The binder covers two helical stretches and an adjoining loop on its target, a DUF7696 family protein from Burkholderiaceae. This surface mixes charged, polar and hydrophobic side chains. All structures and outcomes here are computed, and none was measured in an experiment.

Target sequence: MLLKNNLDTRIAEVIRSRISEERAYFDTSSPQWREQCEAADAATRTERERGVLLSHITETRGHATAERISRNAEAYRKSAIFFLETVSKRPRGGLLTFSANC

Starting binder, a 118-residue nanobody: QVQLVESGGGLVQAGGSLRLSCAASRSTFVPILMGWYRQAPGKQRELVADIFNSGGADYADSVKGRFTIARDNAKNTAYLQMNSLKPEDTAVYYCNALSFRRRDRDLWGQGTQVTVSS

Co-folded model of the target and the binder:
């Protein structure tokens, strides 16, 4: 197959960058933070790799945990796609009104 | 509330160089994306360059090879190195930061003037 899709690379970059940002505002010692990081990691992987990871989590930690991670990974991917679409449309104007009010 | 402060603008002759800086007011604010936009008189604001906190950068075609964006996450500062400046680069340059934080989602600086004389 041809060269890897630049969109997949950009999605992963947004997700990694988002986790980096969230680290500053989250209790990083919490189990919730660890699960959040697992979801972000899952979200940056290929569909095949993500499936293998989620199967392992199901076997070792149960279906309910794997389902939470899977749903949160999907949310990370959807948010990243939306973010990239927003960024790609930025030069179109309408920005000055919020700048003046901040 | 986080604020962005630009510096480094000014008057320069064509062919010259300037380096713009954009500092965020809180060191713990590490936005996903920081970037520079510019607006010339009578024109719409346009993207010049942006950079993720992971280091991935992108450039407008009109500045590729002449401008370099960089970012220091520890200082929460973005830099735009502008080389081989042309009169058409004359504009107000605005720093922008995009974040998933609700209160600081889309922040803009006040702008710094860059004037390139022929």
């Amino acid at each position: 197959m041809l060269l890897k899709n630049n969109l997949d690379t950009r999605i992963a970059e947004v997700i990694r960058s988002r986790i980096s940002e969230e680290r500053a505002y989250f209790d990083t010692s919490s189990p919730q933070w660890r699960e959040q990081c697992e979801a972000a990691d899952a979200a940056t992987r290929t569909e095949r790799e993500r499936g293998v990871l989620l199967s392992h989590i199901t076997e070792t930690r149960g279906h309910a945990t794997a389902e939470r991670i899977s749903r949160n990974a999907e949310a990370y991917r959807k948010s990243a796609i939306f973010f990239l679409e927003t960024v790609s449309k930025r030069p179109r104007g309408g920005l000055l009104t919020f700048s003046a009010n901040c | 509330q986080v604020q962005l402060v630009e510096s480094g603008g000014g008057l320069v002759q064509a062919g010259g160089s300037l380096r713009l800086s954009c500092a965020a007011s809180r060191s713990t604010f590490v936005p996903i994306l920081m970037g520079w936009y510019r607006q010339a008189p009578g024109k719409q604001r346009e993207l010049v360059a942006d950079i993720f906190n992971s280091g991935g950068a992108d450039y407008a075609d009109s500045v590729k090879g002449r401008f370099t964006i960089a970012r220091d996450n520890a200082k929460n500062t973005a830099y735009l190195q502008m080389n081989s400046l042309k009169p058409e680069d004359t504009a107000v340059y605005y720093c922008n930061a995009l974040s998933f934080r609700r209160r600081d989602r889309d922040l803009w600086g006040q702008g710094t003037q860059v004037t390139v004389s022929s």

Numbering runs sequentially along each chain, without an antibody scheme. Each candidate carries mutations in the binder and is compared with the parent sequence, the best design so far.

Problem. Binder Thr28 in CDR1 and Gly56 in CDR2 make backbone hydrogen bonds to target Tyr25 and Glu13, respectively. What do Thr28Phe and Gly56Arg do together?

Solution. Predicted affinity rises sharply, and this candidate becomes the parent sequence. Arg56 lies against target Glu13 and forms a salt bridge with it, while Phe28 only grazes target Ala24. The bridge plausibly outweighs repulsion from target Arg10 and the loss of binder Ser54's hydrogen bonds, but neither mutation is tested alone.

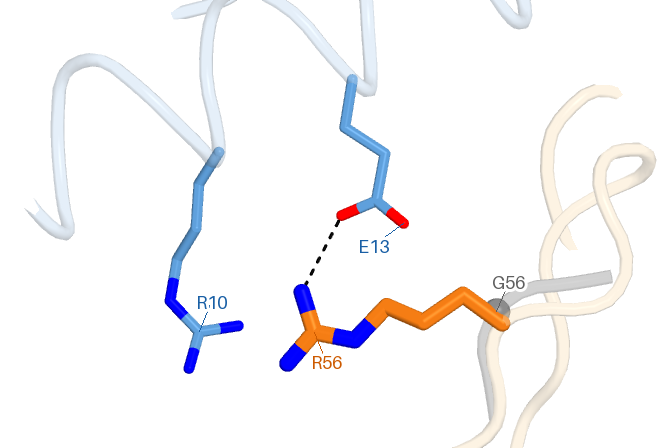
Gly56Arg near target Arg10 and Glu13, with the old binder laid onto the new pose (old side chain gray, new orange, target blue). The close-ups each come from a single predicted structure, whose polar contacts are dashed; the text goes by what most predictions agree on, which may be fewer bonds.

Problem. Binder Ile32 rests against target Ser17, Arg18 and Phe83, and binder Arg101 in CDR3 against target Tyr25. Both backbones hydrogen-bond to target Glu21. How does Ile32Arg with Arg101Gly fare?

Solution. It ranks far lower, with no reliable binding pose. Arg32 may crowd and repel target Arg18, while glycine may loosen CDR3.

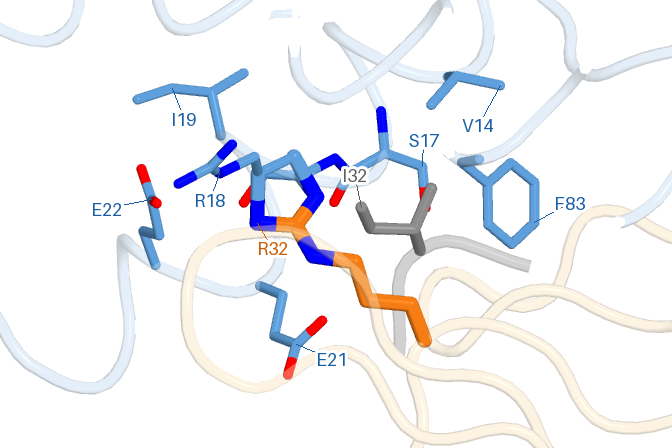
Ile32Arg among target Ser17, Arg18, Glu21 and Phe83.

Problem. What if binder Arg101, which contacts target Glu21 and Tyr25, changes alone through Arg101Tyr?

Solution. Predicted affinity falls steeply. Tyr101 keeps the backbone bond and touches target Glu22, Tyr25 and Phe26, so packing does not explain the drop. Losing a positive charge near the target's glutamates might.

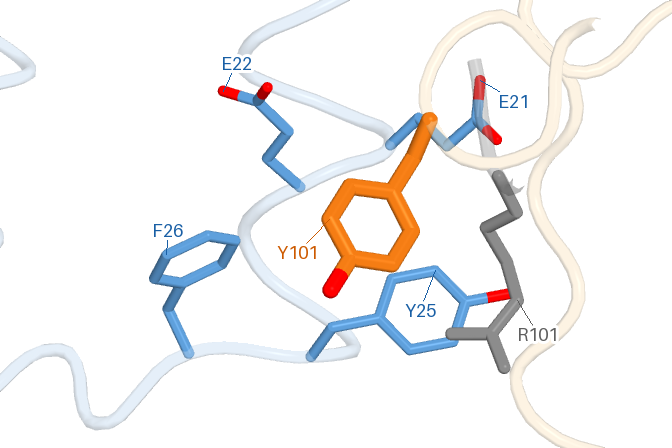
Arg101Tyr beside target Glu21, Glu22, Tyr25 and Phe26.

Problem. Binder Leu33 touches target Phe83 and Val87. Binder Phe100 sits against target Arg18, Ser79 and Phe83, its backbone bonded to Glu21. What follows from Leu33Val with Phe100Tyr?

Solution. The candidate ranks much lower and cannot be placed with confidence. Valine may fall short of the hydrophobic patch, or tyrosine's hydroxyl may lack room.

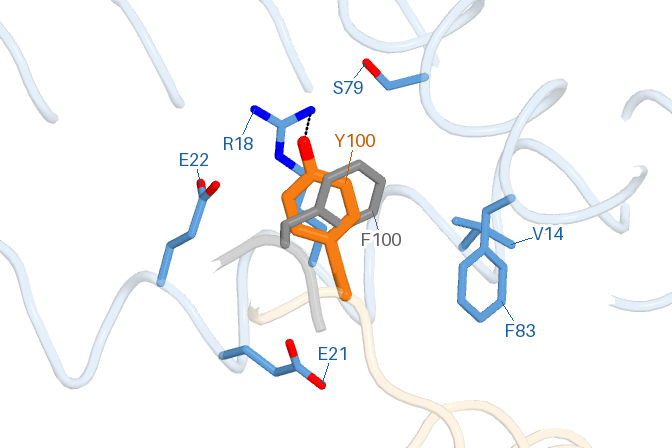
Phe100Tyr among target Arg18, Ser79 and Phe83.

Problem. Binder Tyr59 in CDR2 brushes target Leu95, and binder Leu98 in CDR3 leans on target Phe83 and Arg90. Where does Tyr59Arg with Leu98Pro rank?

Solution. It ranks far lower, with an uncertain pose. Proline could distort CDR3, though Arg59 may contribute too.

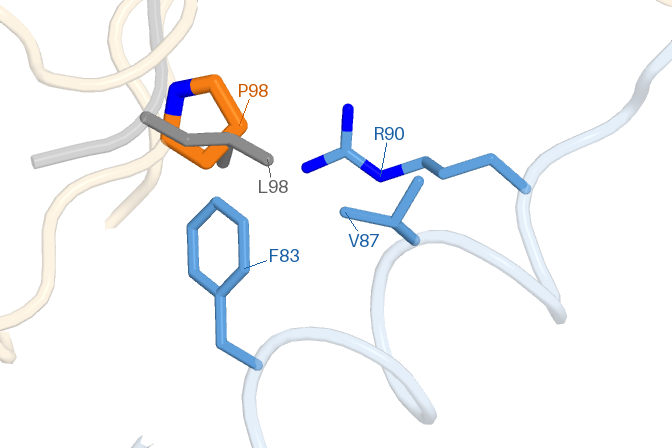
Leu98Pro near target Phe83, Val87 and Arg90, with the candidate laid onto the earlier pose.

Problem. Binder Asn53 in CDR2 nestles against target Ser17, hydrogen-bonding to its side chain and backbone. What does Asn53Tyr do?

Solution. Predicted affinity falls a long way, and no convincing complex emerges. A bulky ring probably cannot reproduce the small amide's close hydrogen bonds.

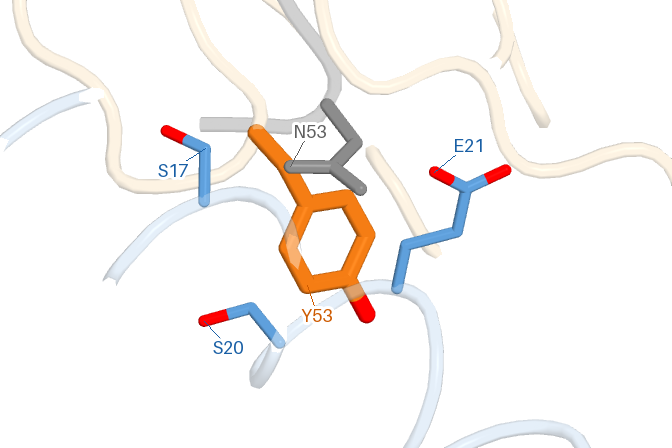
Asn53Tyr beside target Ser17, Ser20 and Glu21.

Problem. Leu98Ile reshapes the binder side chain that meets target Phe83 and Arg90. Does the ranking move?

Solution. The candidate ranks lower. Ile98 keeps both partners, but binder Tyr37 loses contact with target Arg90, and binder Phe100 with target Ser79. Branching nearer the backbone may displace these neighbors.

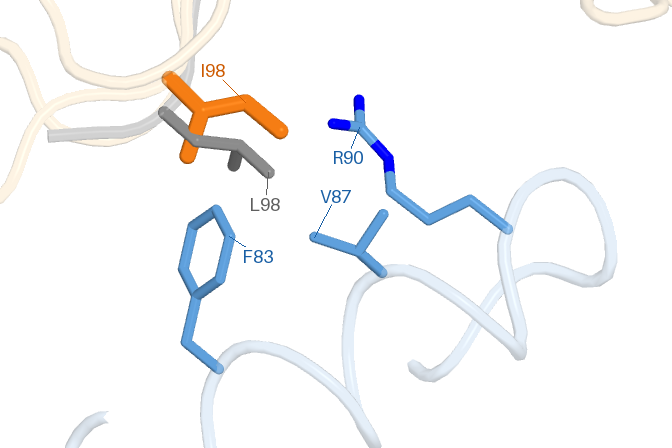
Leu98Ile near target Phe83, Val87 and Arg90.

Problem. Binder Leu33 and Phe100 share target Phe83 as a packing partner. What happens with Leu33Val and Phe100Arg?

Solution. There is a large fall in predicted affinity, and the pose is unreliable. Arg100 would replace an aromatic ring with a positive charge near target Arg18. However, both candidates mutated at position 100 also carry Leu33Val, which could account for both results.

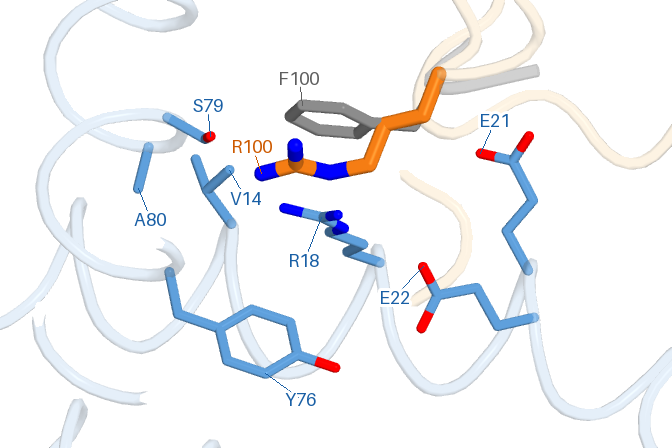
Phe100Arg near target Val14, Arg18 and Ser79, with the candidate laid onto the earlier pose.

Problem. Binder Asp50 in CDR2 has no stable target contact, while binder Asp106 in CDR3 forms a salt bridge with target Arg90. How does Asp50Glu with Asp106Ser compare?

Solution. It ranks much lower. Glu50 now bridges to target Arg90, but Ser106 makes no lasting contact, and binder Asn96 loses its hydrogen bond to that arginine. The placement of the acid seems to matter as well as its charge.

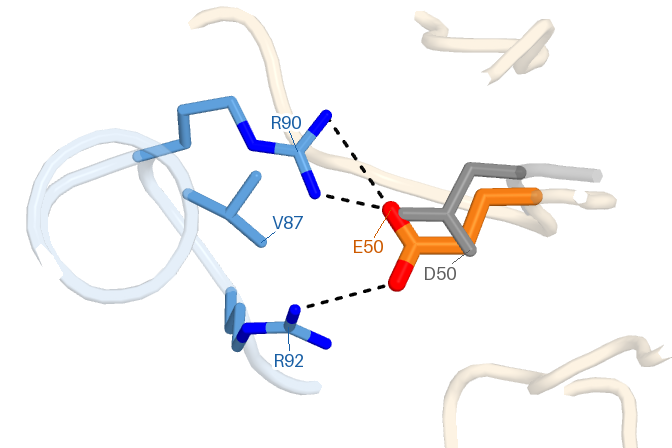
Asp50Glu near target Val87, Arg90 and Arg92.

Problem. Asp50Ser alters the same unengaged binder position, and Ser99Thr alters a CDR3 residue hydrogen-bonded to target Glu21. What is their joint effect?

Solution. Predicted affinity falls. Ser50 finds no steady partner, and Thr99 only skims target Glu21. The added methyl may turn the hydroxyl away, although removing Asp50 could also matter.

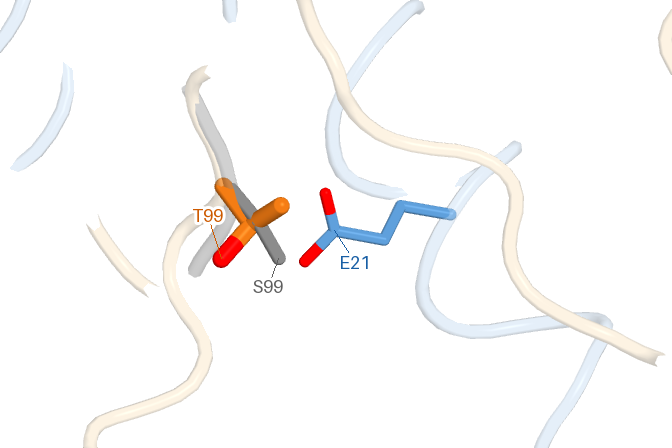
Ser99Thr beside target Glu21.

Problem. Binder Phe52 in CDR2 covers target Glu13, Val14 and Phe83. How does Phe52Trp rank?

Solution. It ranks higher and becomes the parent sequence. Trp52 keeps those partners and also reaches target Ser17. The broader ring probably fills this surface better, even though binder Ile32 loses its backbone bond to target Glu21 and binder Leu33 loses contact with target Phe83.

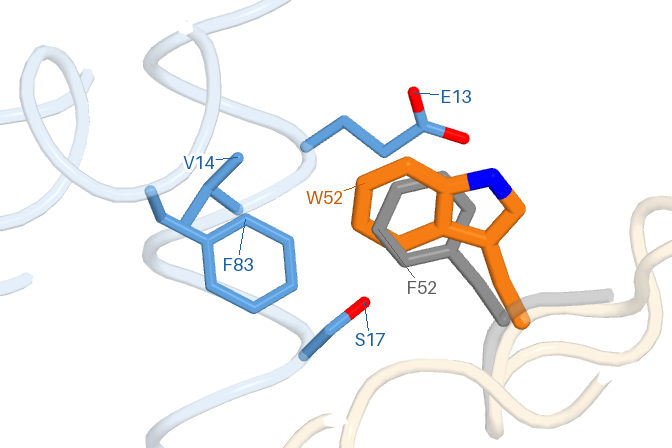
Phe52Trp among target Glu13, Val14, Ser17 and Phe83.

Problem. Binder Leu98 still lies against target Phe83 and Arg90. What does Leu98Pro do by itself?

Solution. Predicted affinity falls sharply, leaving no trustworthy pose. Proline is thus damaging without Tyr59Arg, probably because it removes leucine's packing and constrains the backbone.

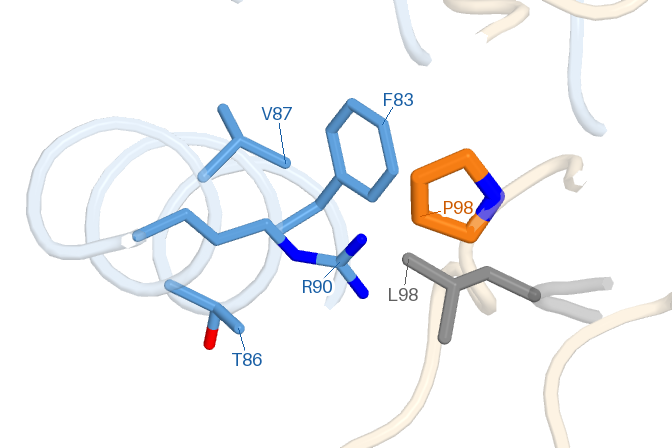
Leu98Pro near target Phe83, Thr86, Val87 and Arg90.

Problem. In this parent sequence, binder Asn96 in CDR3 makes only glancing contact with target Arg90. What comes of Asn96Leu?

Solution. The candidate ranks far lower. Leu96 lies against target Arg90, and contacts shift elsewhere, with binder Ile32 trading target Arg18 for Val14. A polar neighbor may suit Arg90 better, but the contacts do not clearly explain so large a drop.

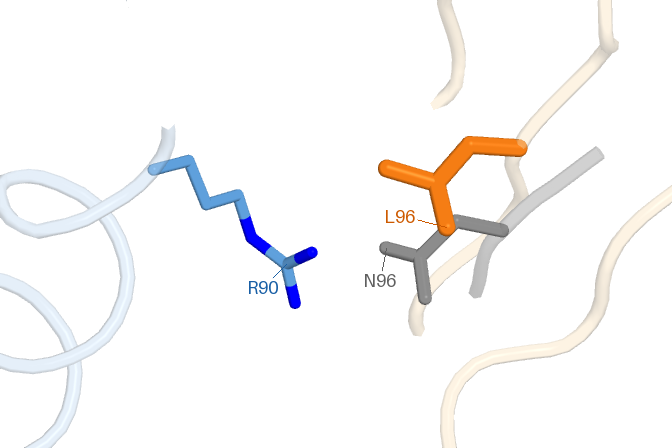
Asn96Leu beside target Arg90.

Problem. Binder Phe28 now rests on target Ala24, and binder Ser99 hydrogen-bonds to target Glu21. How does Phe28Tyr with Ser99Leu fare?

Solution. Predicted affinity falls steeply, and the binder's placement is uncertain. Leucine has no hydroxyl to offer target Glu21, a likely cost that fits the Ser99Thr candidate, though neither isolates position 99.

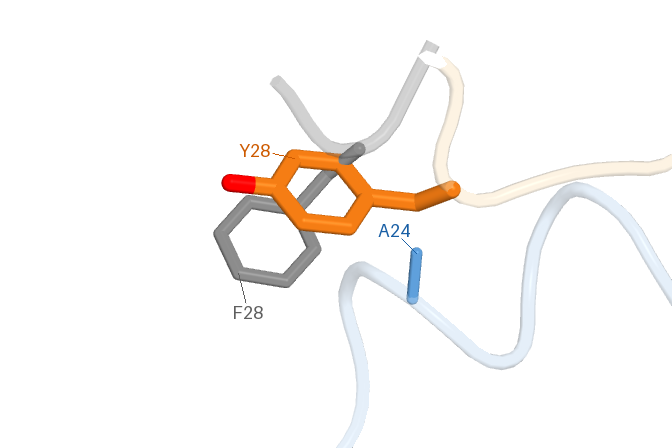
Phe28Tyr beside target Ala24.

Problem. Suppose Phe28Tyr, at the contact with target Ala24, is paired with Pro31Ile, where the binder's CDR1 proline grazes target Glu21. What happens?

Solution. This candidate ranks much lower and yields no dependable pose. Proline may hold CDR1 in shape, or Tyr28 may be the liability in both candidates that carry it.

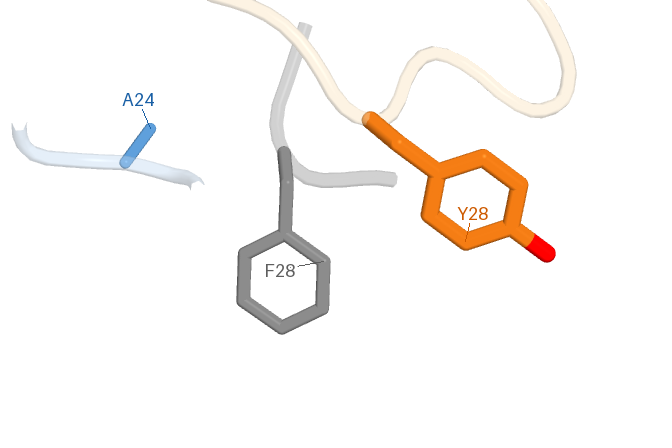
Phe28Tyr near target Ala24, with the candidate laid onto the earlier pose.

Problem. Binder Phe28 touches target Ala24, and binder Ile32 touches target Ser17, Arg18 and Phe83. What do Phe28Leu and Ile32Thr do together?

Solution. Predicted affinity rises, and both mutations are kept. Leu28 still meets target Ala24. Thr32 gives up target Arg18, retains Ser17 and Phe83, and hydrogen-bonds to Glu21 through both side chain and backbone. Binder Leu33 regains target Phe83, and binder Leu98 adds target Thr86. Threonine plausibly suits this border between polar and hydrophobic surface, though the two mutations' effects cannot be separated.

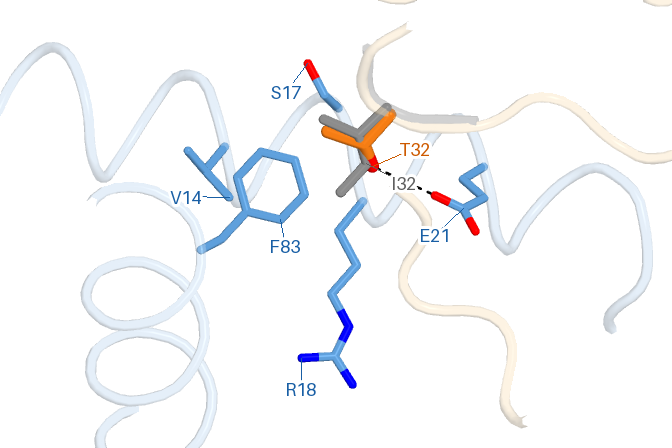
Ile32Thr among target Ser17, Arg18, Glu21 and Phe83.

The best design carries Thr28Leu, Ile32Thr, Phe52Trp and Gly56Arg. It ranks far higher than the start and has a confidently predicted interface.

Final sequence: QVQLVESGGGLVQAGGSLRLSCAASRSLFVPTLMGWYRQAPGKQRELVADIWNSGRADYADSVKGRFTIARDNAKNTAYLQMNSLKPEDTAVYYCNALSFRRRDRDLWGQGTQVTVSS

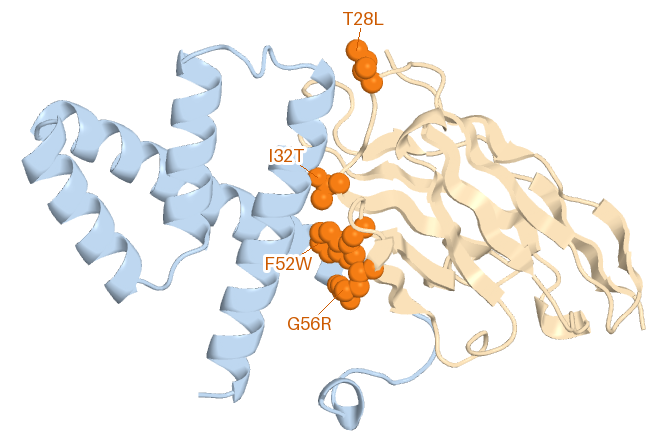
The whole final complex, with the target pale blue, the binder pale orange and side chains that differ from the start as orange spheres.

The predictions favor a binder that surrounds target Phe83 and nearby Val14 and Val87 with hydrophobic side chains: leucines at binder positions 33 and 98, tryptophan at 52 and phenylalanine at 100. At the edge, binder Leu28 suffices to cover target Ala24.

Around that core, they favor well-placed polar partners. Binder Arg56 pairs with target Glu13, and binder Asn53 with target Ser17. Target Glu21 takes hydrogen bonds from the small hydroxyl side chains of binder Thr32 and Ser99 and from the binder's backbone. Target Arg90 is held by binder Asp106 and Asn96.

Single mutations argue against proline or isoleucine at binder position 98, tyrosine at 53 or 101, and leucine at 96. Less certainly, paired mutations argue against shortening Leu33, replacing Ser99 or Phe100, removing Asp106, or placing arginine at 32 or tyrosine at 28. Extra contacts alone do not ensure higher predicted affinity, especially when they cost a charged or polar group.